# Nanobody substitutions along an acylphosphatase strand

The most distinctive residue at this site is a small one: an alanine set between two isoleucines on a β-strand, with pairs of acidic residues on either side. The target is an acylphosphatase from Microbacterium, and the binder is a nanobody. All structures here were predicted, and every effect was judged by computing how well the interface held together, with nothing measured.

Target sequence: MRRVRVVVEGVVQGVGFRWSTARQAERRDVVGWVRNAGADRVEAELEGGSDAVDAVVDWMRQGPTGSRVDDIAIEEIAPTGATAFELRPSV

Starting nanobody: QVQLVESGGGLVQPGRSLRLSCAASGYYIIISKTAWYRQAPGKQRELVASITFTGTTKYADSVKGRFTISRDNGKNTVYLQMNSLKPEDTAVYYCNVKLLDYWGQGTQVTVSS

A model of the two together, with the target as the first chain:
């Protein structure tokens, strides 16, 4: 099990980014959460098998149609044993 | 927590080369926009070079053609190749990850006869 913290910056809010991330995660049995942050960021934590987590991260580098990802940061973090993927309140 | 560690600085004669390294700790994957800044005594910190997550590079006019920024994902490291060094390049060089506002402690480069 591997867990990462992901931050994307760009035109990434109001374009279905969080919803699409949740769909990508659920299709691959990746758990964690996603939220909007500030005016121009989406943050997520992704937990699952290493290949599955990498696939969701690779998707987040592109984002959904209508988005523009200008930067992405990825940090390894300790797995939490989460059991679901959730949308969290904006911060 | 994440640590950025710069290395490769030193004292060199004008016209020589140095390669600076910015290595990220095992927690941070150095993929996001990363920049080298420098600060000479009594001066403001200035941007030297940057590389985006897609690999696009930018350089200060004073270093164009002499300095090259690159990233090696396999070594989790960003480099600054500094050729044709001049006394004016003397400074502490800092690595910065823009999105997370992470900074290293800096490495001294001194170019002097």
């Amino acid at each position: 099990m591997r867990r990462v913290r992901v931050v994307v910056e760009g035109v990434v809010q109001g374009v279905g980014f969080r919803w699409s991330t949740a769909r990508q995660a659920e299709r691959r049995d990746v758990v964690g959460w996603v939220r909007n942050a500030g005016a121009d960021r989406v943050e997520a934590e992704l937990e699952g098998g290493s290949d599955a987590v990498d696939a969701v991260v690779d998707w987040m580098r592109q984002g959904p149609t209508g988005s523009r990802v200008d930067d992405i940061a990825i940090e390894e973090i300790a797995p939490t044993g989460a059991t679901a993927f959730e949308l969290r309140p904006s911060v | 927590q994440v640590q950025l560690v710069e290395s490769g600085g030193g004292l060199v004669q004008p016209g020589r080369s140095l390669r600076l390294s910015c290595a990220a700790s095992g927690y941070y994957i150095i993929i996001s926009k990363t920049a080298w800044y420098r600060q000479a005594p009594g001066k403001q910190r200035e941007l030297v070079a940057s590389i985006t997550f897609t690999g696009t590079t930018k350089y200060a006019d004073s270093v164009k053609g002499r300095f090259t920024i690159s990233r090696d994902n396999g070594k989790n490291t960003v480099y600054l190749q500094m050729n044709s060094l001049k006394p004016e390049d003397t400074a502490v060089y800092y690595c910065n990850v823009k999105l997370l506002d992470y900074w290293g402690q800096g490495t001294q480069v001194t170019v002097s006869s």

Numbering runs sequentially along each chain, without an antibody scheme. In the starting model, all three CDRs met the target stretch from V69 to E76, which contains that alanine, A73. Every substitution below was made in the nanobody, on the running best at the time.

## S32R

S32 in CDR1 rested against target A73. With S32R, predicted binding deteriorated sharply versus the starting design. No reliable complex emerged, so there were no new contacts to inspect. Serine takes up very little room, and a long arginine probably could not fit so close to the strand, despite the acidic residues nearby.

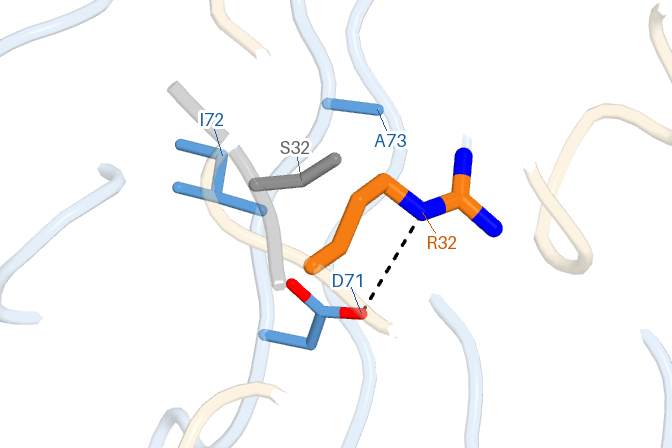
S32R near target D71, I72 and A73, with the old side chain in gray, the new one in orange and target residues in blue. Only one of the repeated predictions is pictured each time, with dashes for its possible hydrogen bonds; the text goes by what most predictions agree on, which may be fewer bonds.

## T54R

T54 in CDR2 had no consistent contact with the target. Due to T54R, the predicted interaction was reinforced, and this mutant became the running best. The arginine donated a hydrogen bond to the backbone of target V69. Its length likely let it reach a partner that threonine could not, and a positive charge should also suit this acidic neighborhood.

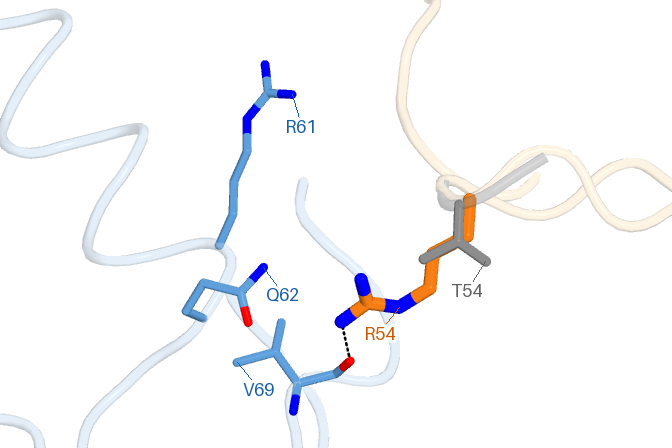
T54R with target R61, Q62 and V69.

## L100F

L100 in CDR3 lay against target A73 and E75. Predicted affinity following L100F turned out lower, so leucine stayed. The phenylalanine kept those partners and added target R5 and V7, while binder L99 reached target R41. The contacts alone do not explain the loss, though a rigid ring may fit less comfortably here. Touching more of the target was not enough.

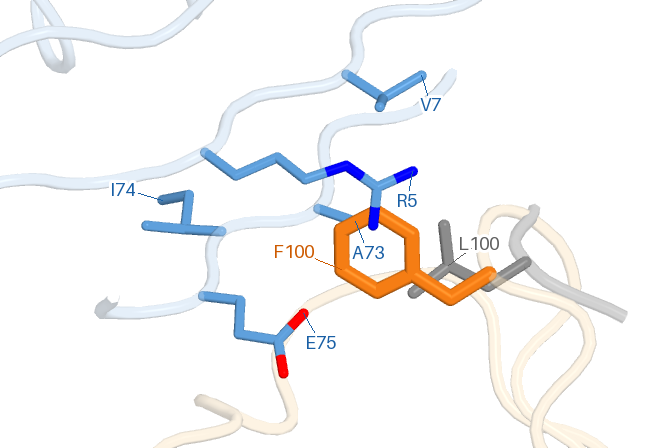
L100F with target R5, V7, A73, I74 and E75.

## Y28I and S32R

In CDR1, Y28 only grazed target I74 and E75, while S32 sat against A73. With Y28I and S32R together, modelled binding fell far below the running best, and the nanobody had no dependable placement. S32R had done the same alone, so this discarded mutant said little about isoleucine at position 28.

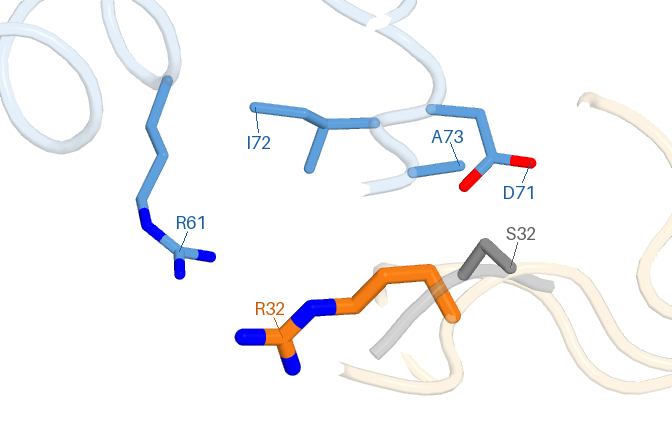
S32R, from the double mutant, with target R61, D71, I72 and A73.

## F53V

F53 in CDR2 covered target V69, D70, D71 and I72. F53V undermined the computed interaction and was dropped. Valine only brushed D70, D71 and I72, although binder V2 gained contact with target E75. The short, branched side chain probably could not cover the stretch of strand that the ring had lain across.

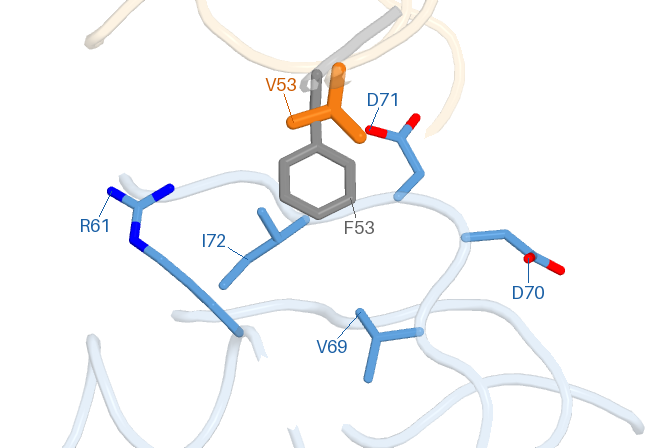
F53V with target R61 and V69 through I72.

## Y28T and F53Y

Binder Y28 was still at the fringe of target I74 and E75, and F53 spanned V69 through I72. Expected affinity following Y28T and F53Y came out lower, and neither was kept. T28 skimmed target I74 and E76. Y53 lay on D70, D71 and I72 but lost V69, and binder S32 gained a hydrogen bond to target D71. This mutant alone could not assign the cost to either substitution.

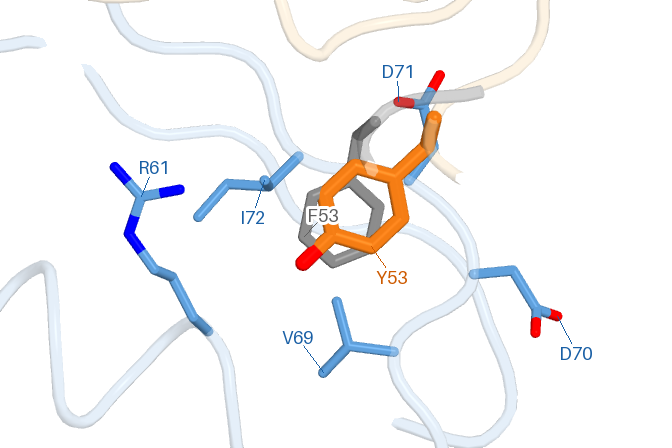
F53Y, from the double mutant, with target R61 and V69 through I72.

## I29V and L99N

I29 in CDR1 by now made only slight contact with target I74, whereas L99 in CDR3 nestled among V7, E9, D71, I72 and A73. With I29V and L99N, predicted binding deteriorated severely, and the pair was rejected. No trustworthy complex was modelled. L99N was the likelier cause, since it put a polar amide on a largely nonpolar patch, but the two changes were confounded.

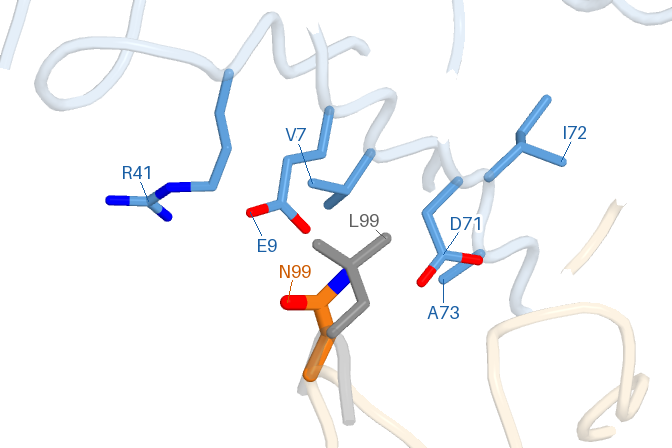
L99N, from the double mutant, with target V7, E9, R41, D71, I72 and A73.

## F53Y

Here the only change was a hydroxyl on binder F53, the ring lying over target V69 through I72. F53Y left the modelled interaction essentially undisturbed, and the running best kept phenylalanine. Y53 retained target D71 and I72, while binder S32 hydrogen-bonded to D71 and binder V2 met E75. Either ring apparently served, which pointed to Y28T as the likely cost in the earlier pair.

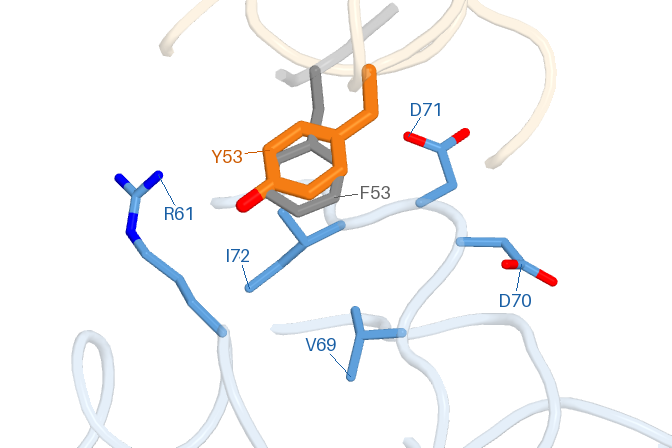
F53Y with target R61 and V69 through I72.

## Y27L

Y27 in CDR1 made only glancing contact with target E75 and E76 in the running best. Predicted affinity following Y27L turned out higher, and the substitution was carried forward. Leucine itself only skimmed target I74, E75 and E76, but other binder residues engaged. G26 formed a backbone-to-backbone hydrogen bond with target E76, Y28 reached R2, and V2 met E75. Removing the bulky ring may have let the loop settle along the strand.

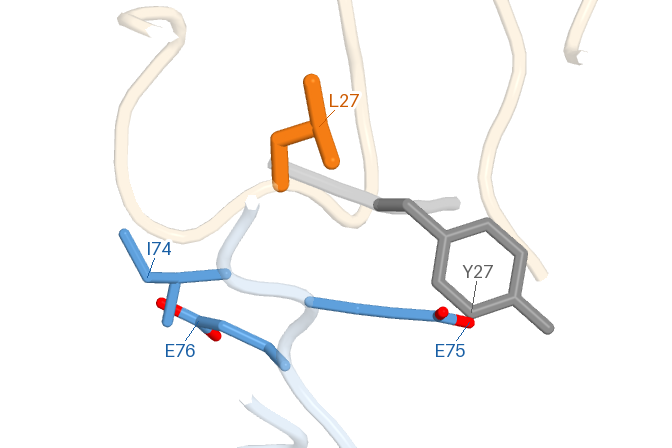
Y27L with target I74, E75 and E76.

## L99N

Binder L99 still bridged neighboring target strands, touching V7 and E9 on one and D71, I72 and A73 on the other. With L99N alone, computed binding dropped far below the running best, and no credible complex remained. Asparagine is close to leucine in size, so polarity was probably the trouble: burying an amide is costly without hydrogen-bond partners to replace water. Leucine stayed.

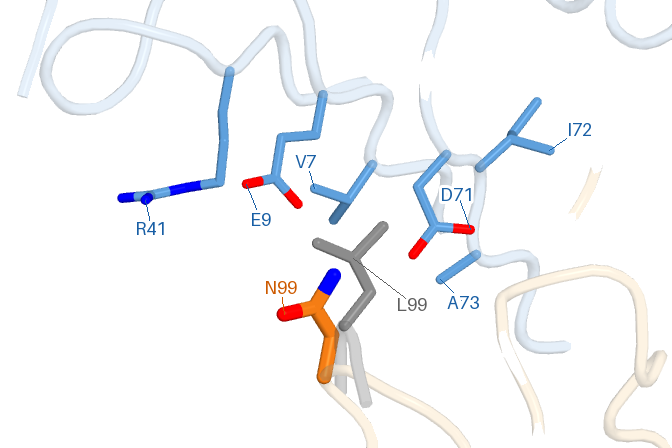
L99N with target V7, E9, R41, D71, I72 and A73.

## I29S and T56R

Binder I29 just grazed target I74, and T56 in CDR2 had no lasting target contact. Due to I29S and T56R, the predicted interaction was strengthened, and both entered the running best. S29 still only grazed I74, R56 found no steady partner, and binder Y28 lost contact with target V4 and E76. These contacts do not explain the gain. A more relaxed CDR1 or long-range attraction to the acidic strand could have contributed, but neither substitution was tested alone.

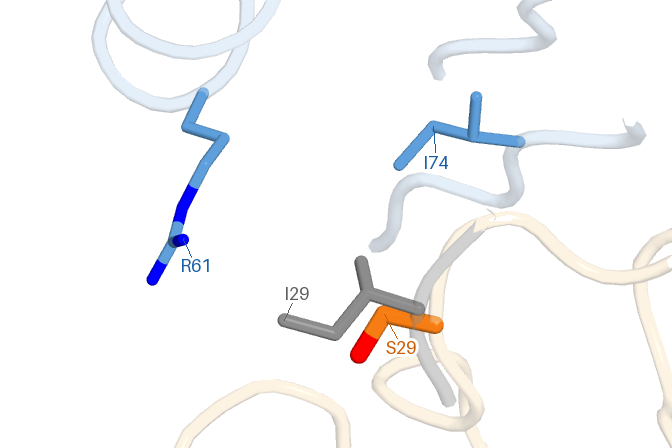
I29S, from the double mutant, with target R61 and I74.

## S29K

The new binder S29 sat lightly against target I74. Modelled affinity following S29K was lower, so serine remained. Lysine brushed the target's helical D54 and D58 without forming a salt bridge, and binder Y28 traded contact with target V57 for V4. The long side chain may have disturbed its neighbor's seating while gaining little from the acids.

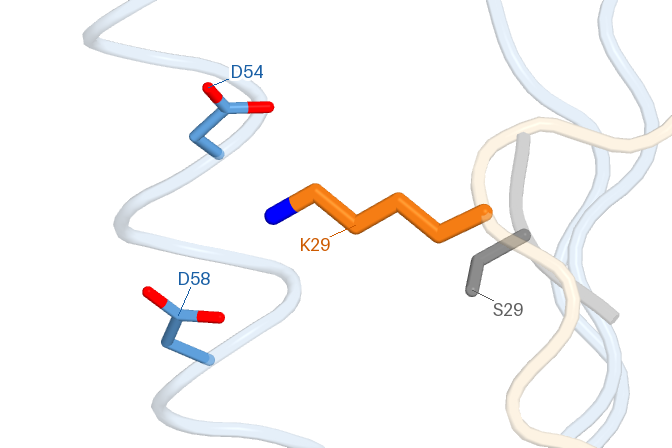
S29K with target D54 and D58.

## Y28F and T52G

Binder Y28 was now well embedded, touching target R2, D54, V57 and I74. Its hydroxyl hydrogen-bonded to D54, and its backbone paired with that of I74. T52 in CDR2 had no regular target contact. With Y28F and T52G, predicted binding deteriorated versus the running best, and the pair was dropped. F28 kept the backbone pairing but lost V57 and the bond to D54. G52 made no steady contact, and binder F53 picked up target V69. The missing hydroxyl was a plausible cause, though not isolated here.

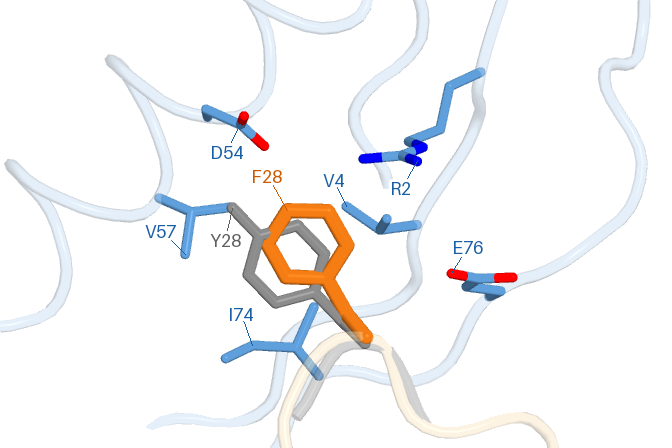
Y28F, from the double mutant, with target R2, V4, D54, V57, I74 and E76.

## R54W and Y102E

Binder R54 hydrogen-bonded to the backbone of target V69, and Y102 in CDR3 to target E75. Together, R54W and Y102E badly undermined the computed interaction, and neither was retained. Tryptophan preserved a bond to V69, but E102 had no stable contact, and binder Y28 lost target V57. Repulsion between E102 and target E75 was a reasonable suspect, although losing the arginine's charge could also have mattered.

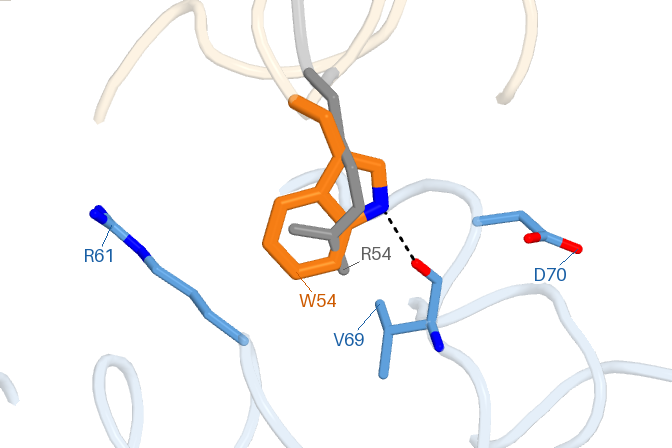
R54W, from the double mutant, with target R61, V69 and D70.

## Y102W

Binder Y102 offered its hydroxyl to the carboxylate of target E75. Expected affinity following Y102W turned out lower, and tyrosine was kept. Tryptophan leaned on E75 without hydrogen-bonding to it, and binder Y28 added contact with target V4. Like the glutamate result, this suggested that the position needed a well-placed donor, which aromatic bulk could not replace.

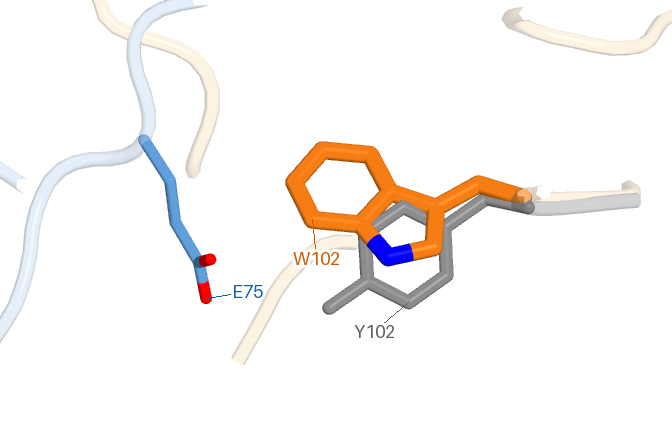
Y102W with target E75.

## T52G

Binder T52 lay next to F53 but had no persistent target contact of its own. With T52G alone, predicted binding held steady versus the running best, which was left as it was. Glycine made no steady contact either. The threonine side chain seemed dispensable for this interface, shifting suspicion in the earlier pair toward Y28F.

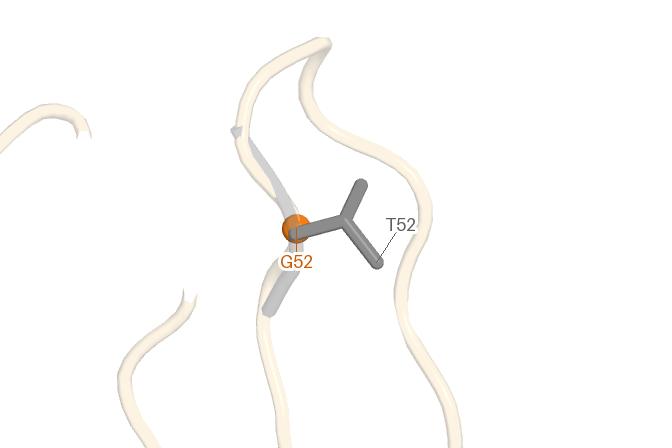
T52G, with no target residue close enough to be drawn.

## Y28F

Binder Y28 linked target R2 and I74 on the strands with D54 and V57 on the helix. Due to Y28F alone, the modelled interaction was weakened, so tyrosine stayed. The phenylalanine touched only target I74 and E75, losing the helix contacts, R2 and the backbone pairing. Both F28 mutants lacked the hydrogen bond to target D54, so the hydroxyl probably helped hold the ring in place.

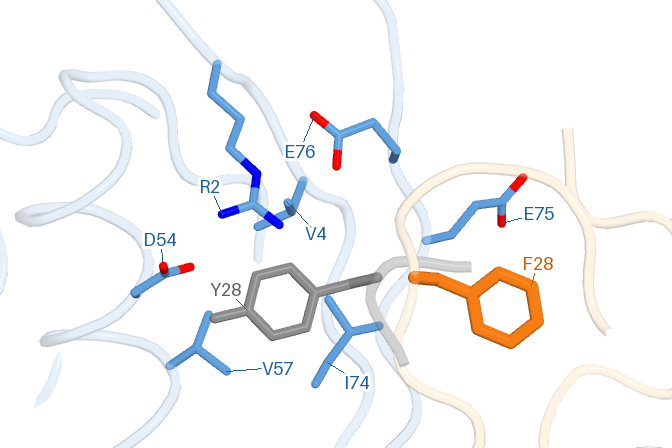
Y28F with target R2, V4, D54, V57 and I74 through E76.

## L27P and Y28N

Binder L27 now rested on target E75, beside Y28 and its hydrogen bonds to target D54 and I74. Predicted affinity following L27P and Y28N was far lower, with no convincing complex, and the pair was discarded. Proline restricts the backbone where this loop follows the target strand, and asparagine lacks tyrosine's reach and flat surface. Either could have been responsible.

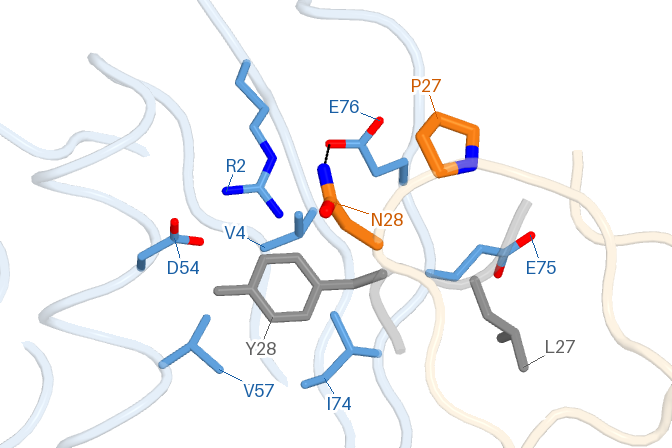
L27P and Y28N with target R2, V4, D54, V57 and I74 through E76.

## F53Y and D101N

Binder F53 now lay against target R61, D71 and I72, while D101 in CDR3 had no steady partner on the target. With F53Y and D101N, computed binding stayed about level with the running best, and neither was adopted. Y53 touched target D70, D71 and I72, and N101 remained unengaged. This agreed with the earlier tolerance of tyrosine, and removing the negative charge brought no evident benefit.

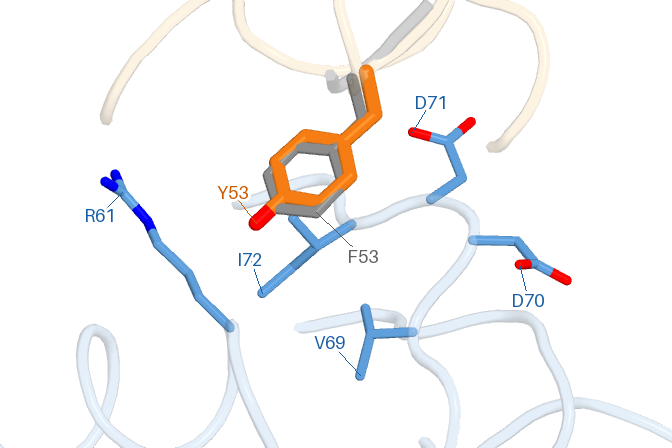
F53Y, from the double mutant, with target R61 and V69 through I72.

## The overall best design

The best design carried Y27L, I29S, T54R and T56R. Its interface was modelled with confidence, and its predicted binding was far better than that of the starting nanobody.

Final nanobody: QVQLVESGGGLVQPGRSLRLSCAASGLYSIISKTAWYRQAPGKQRELVASITFRGRTKYADSVKGRFTISRDNGKNTVYLQMNSLKPEDTAVYYCNVKLLDYWGQGTQVTVSS

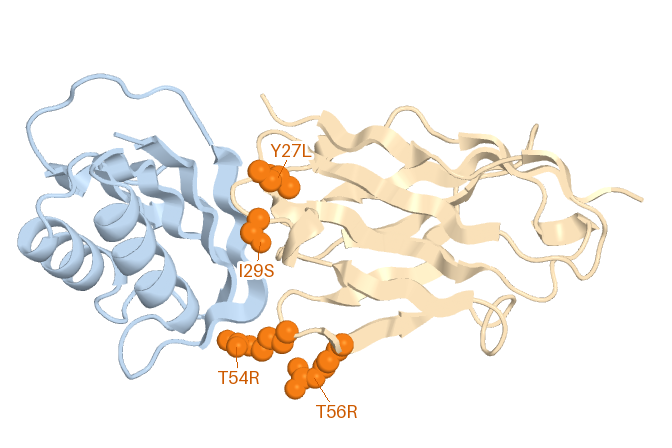
The whole final complex, with the target in pale blue, the binder in pale orange and the side chains that differ from the start as orange spheres.

## What this target wants from a binder

The predictions favored a binder that followed the target strand from V69 to E76, with the backbones of binder G26, Y28 and K33 hydrogen-bonded to target E76, I74 and D71. Nonpolar coverage came from binder L99 and L100 over target V7 and A73, and from an aromatic ring at binder position 53, either phenylalanine or tyrosine, over D71 and I72. Well-placed donors completed the interface: binder Y28 to target D54, R54 to the V69 backbone, and Y102 to E75.

Near the strand, the models preferred modest side chains, with leucine at binder position 27 and serine at 32. Serine at 29 and arginine at 56 were favored as a pair.

The predictions argued against arginine at binder position 32, asparagine at 99, valine at 53, phenylalanine at 100, lysine at 29, and giving up the tyrosine hydroxyl at 28 or 102. Although the site is acidic, adding positive charge was no general recipe, and its predicted value depended on where the side chain sat.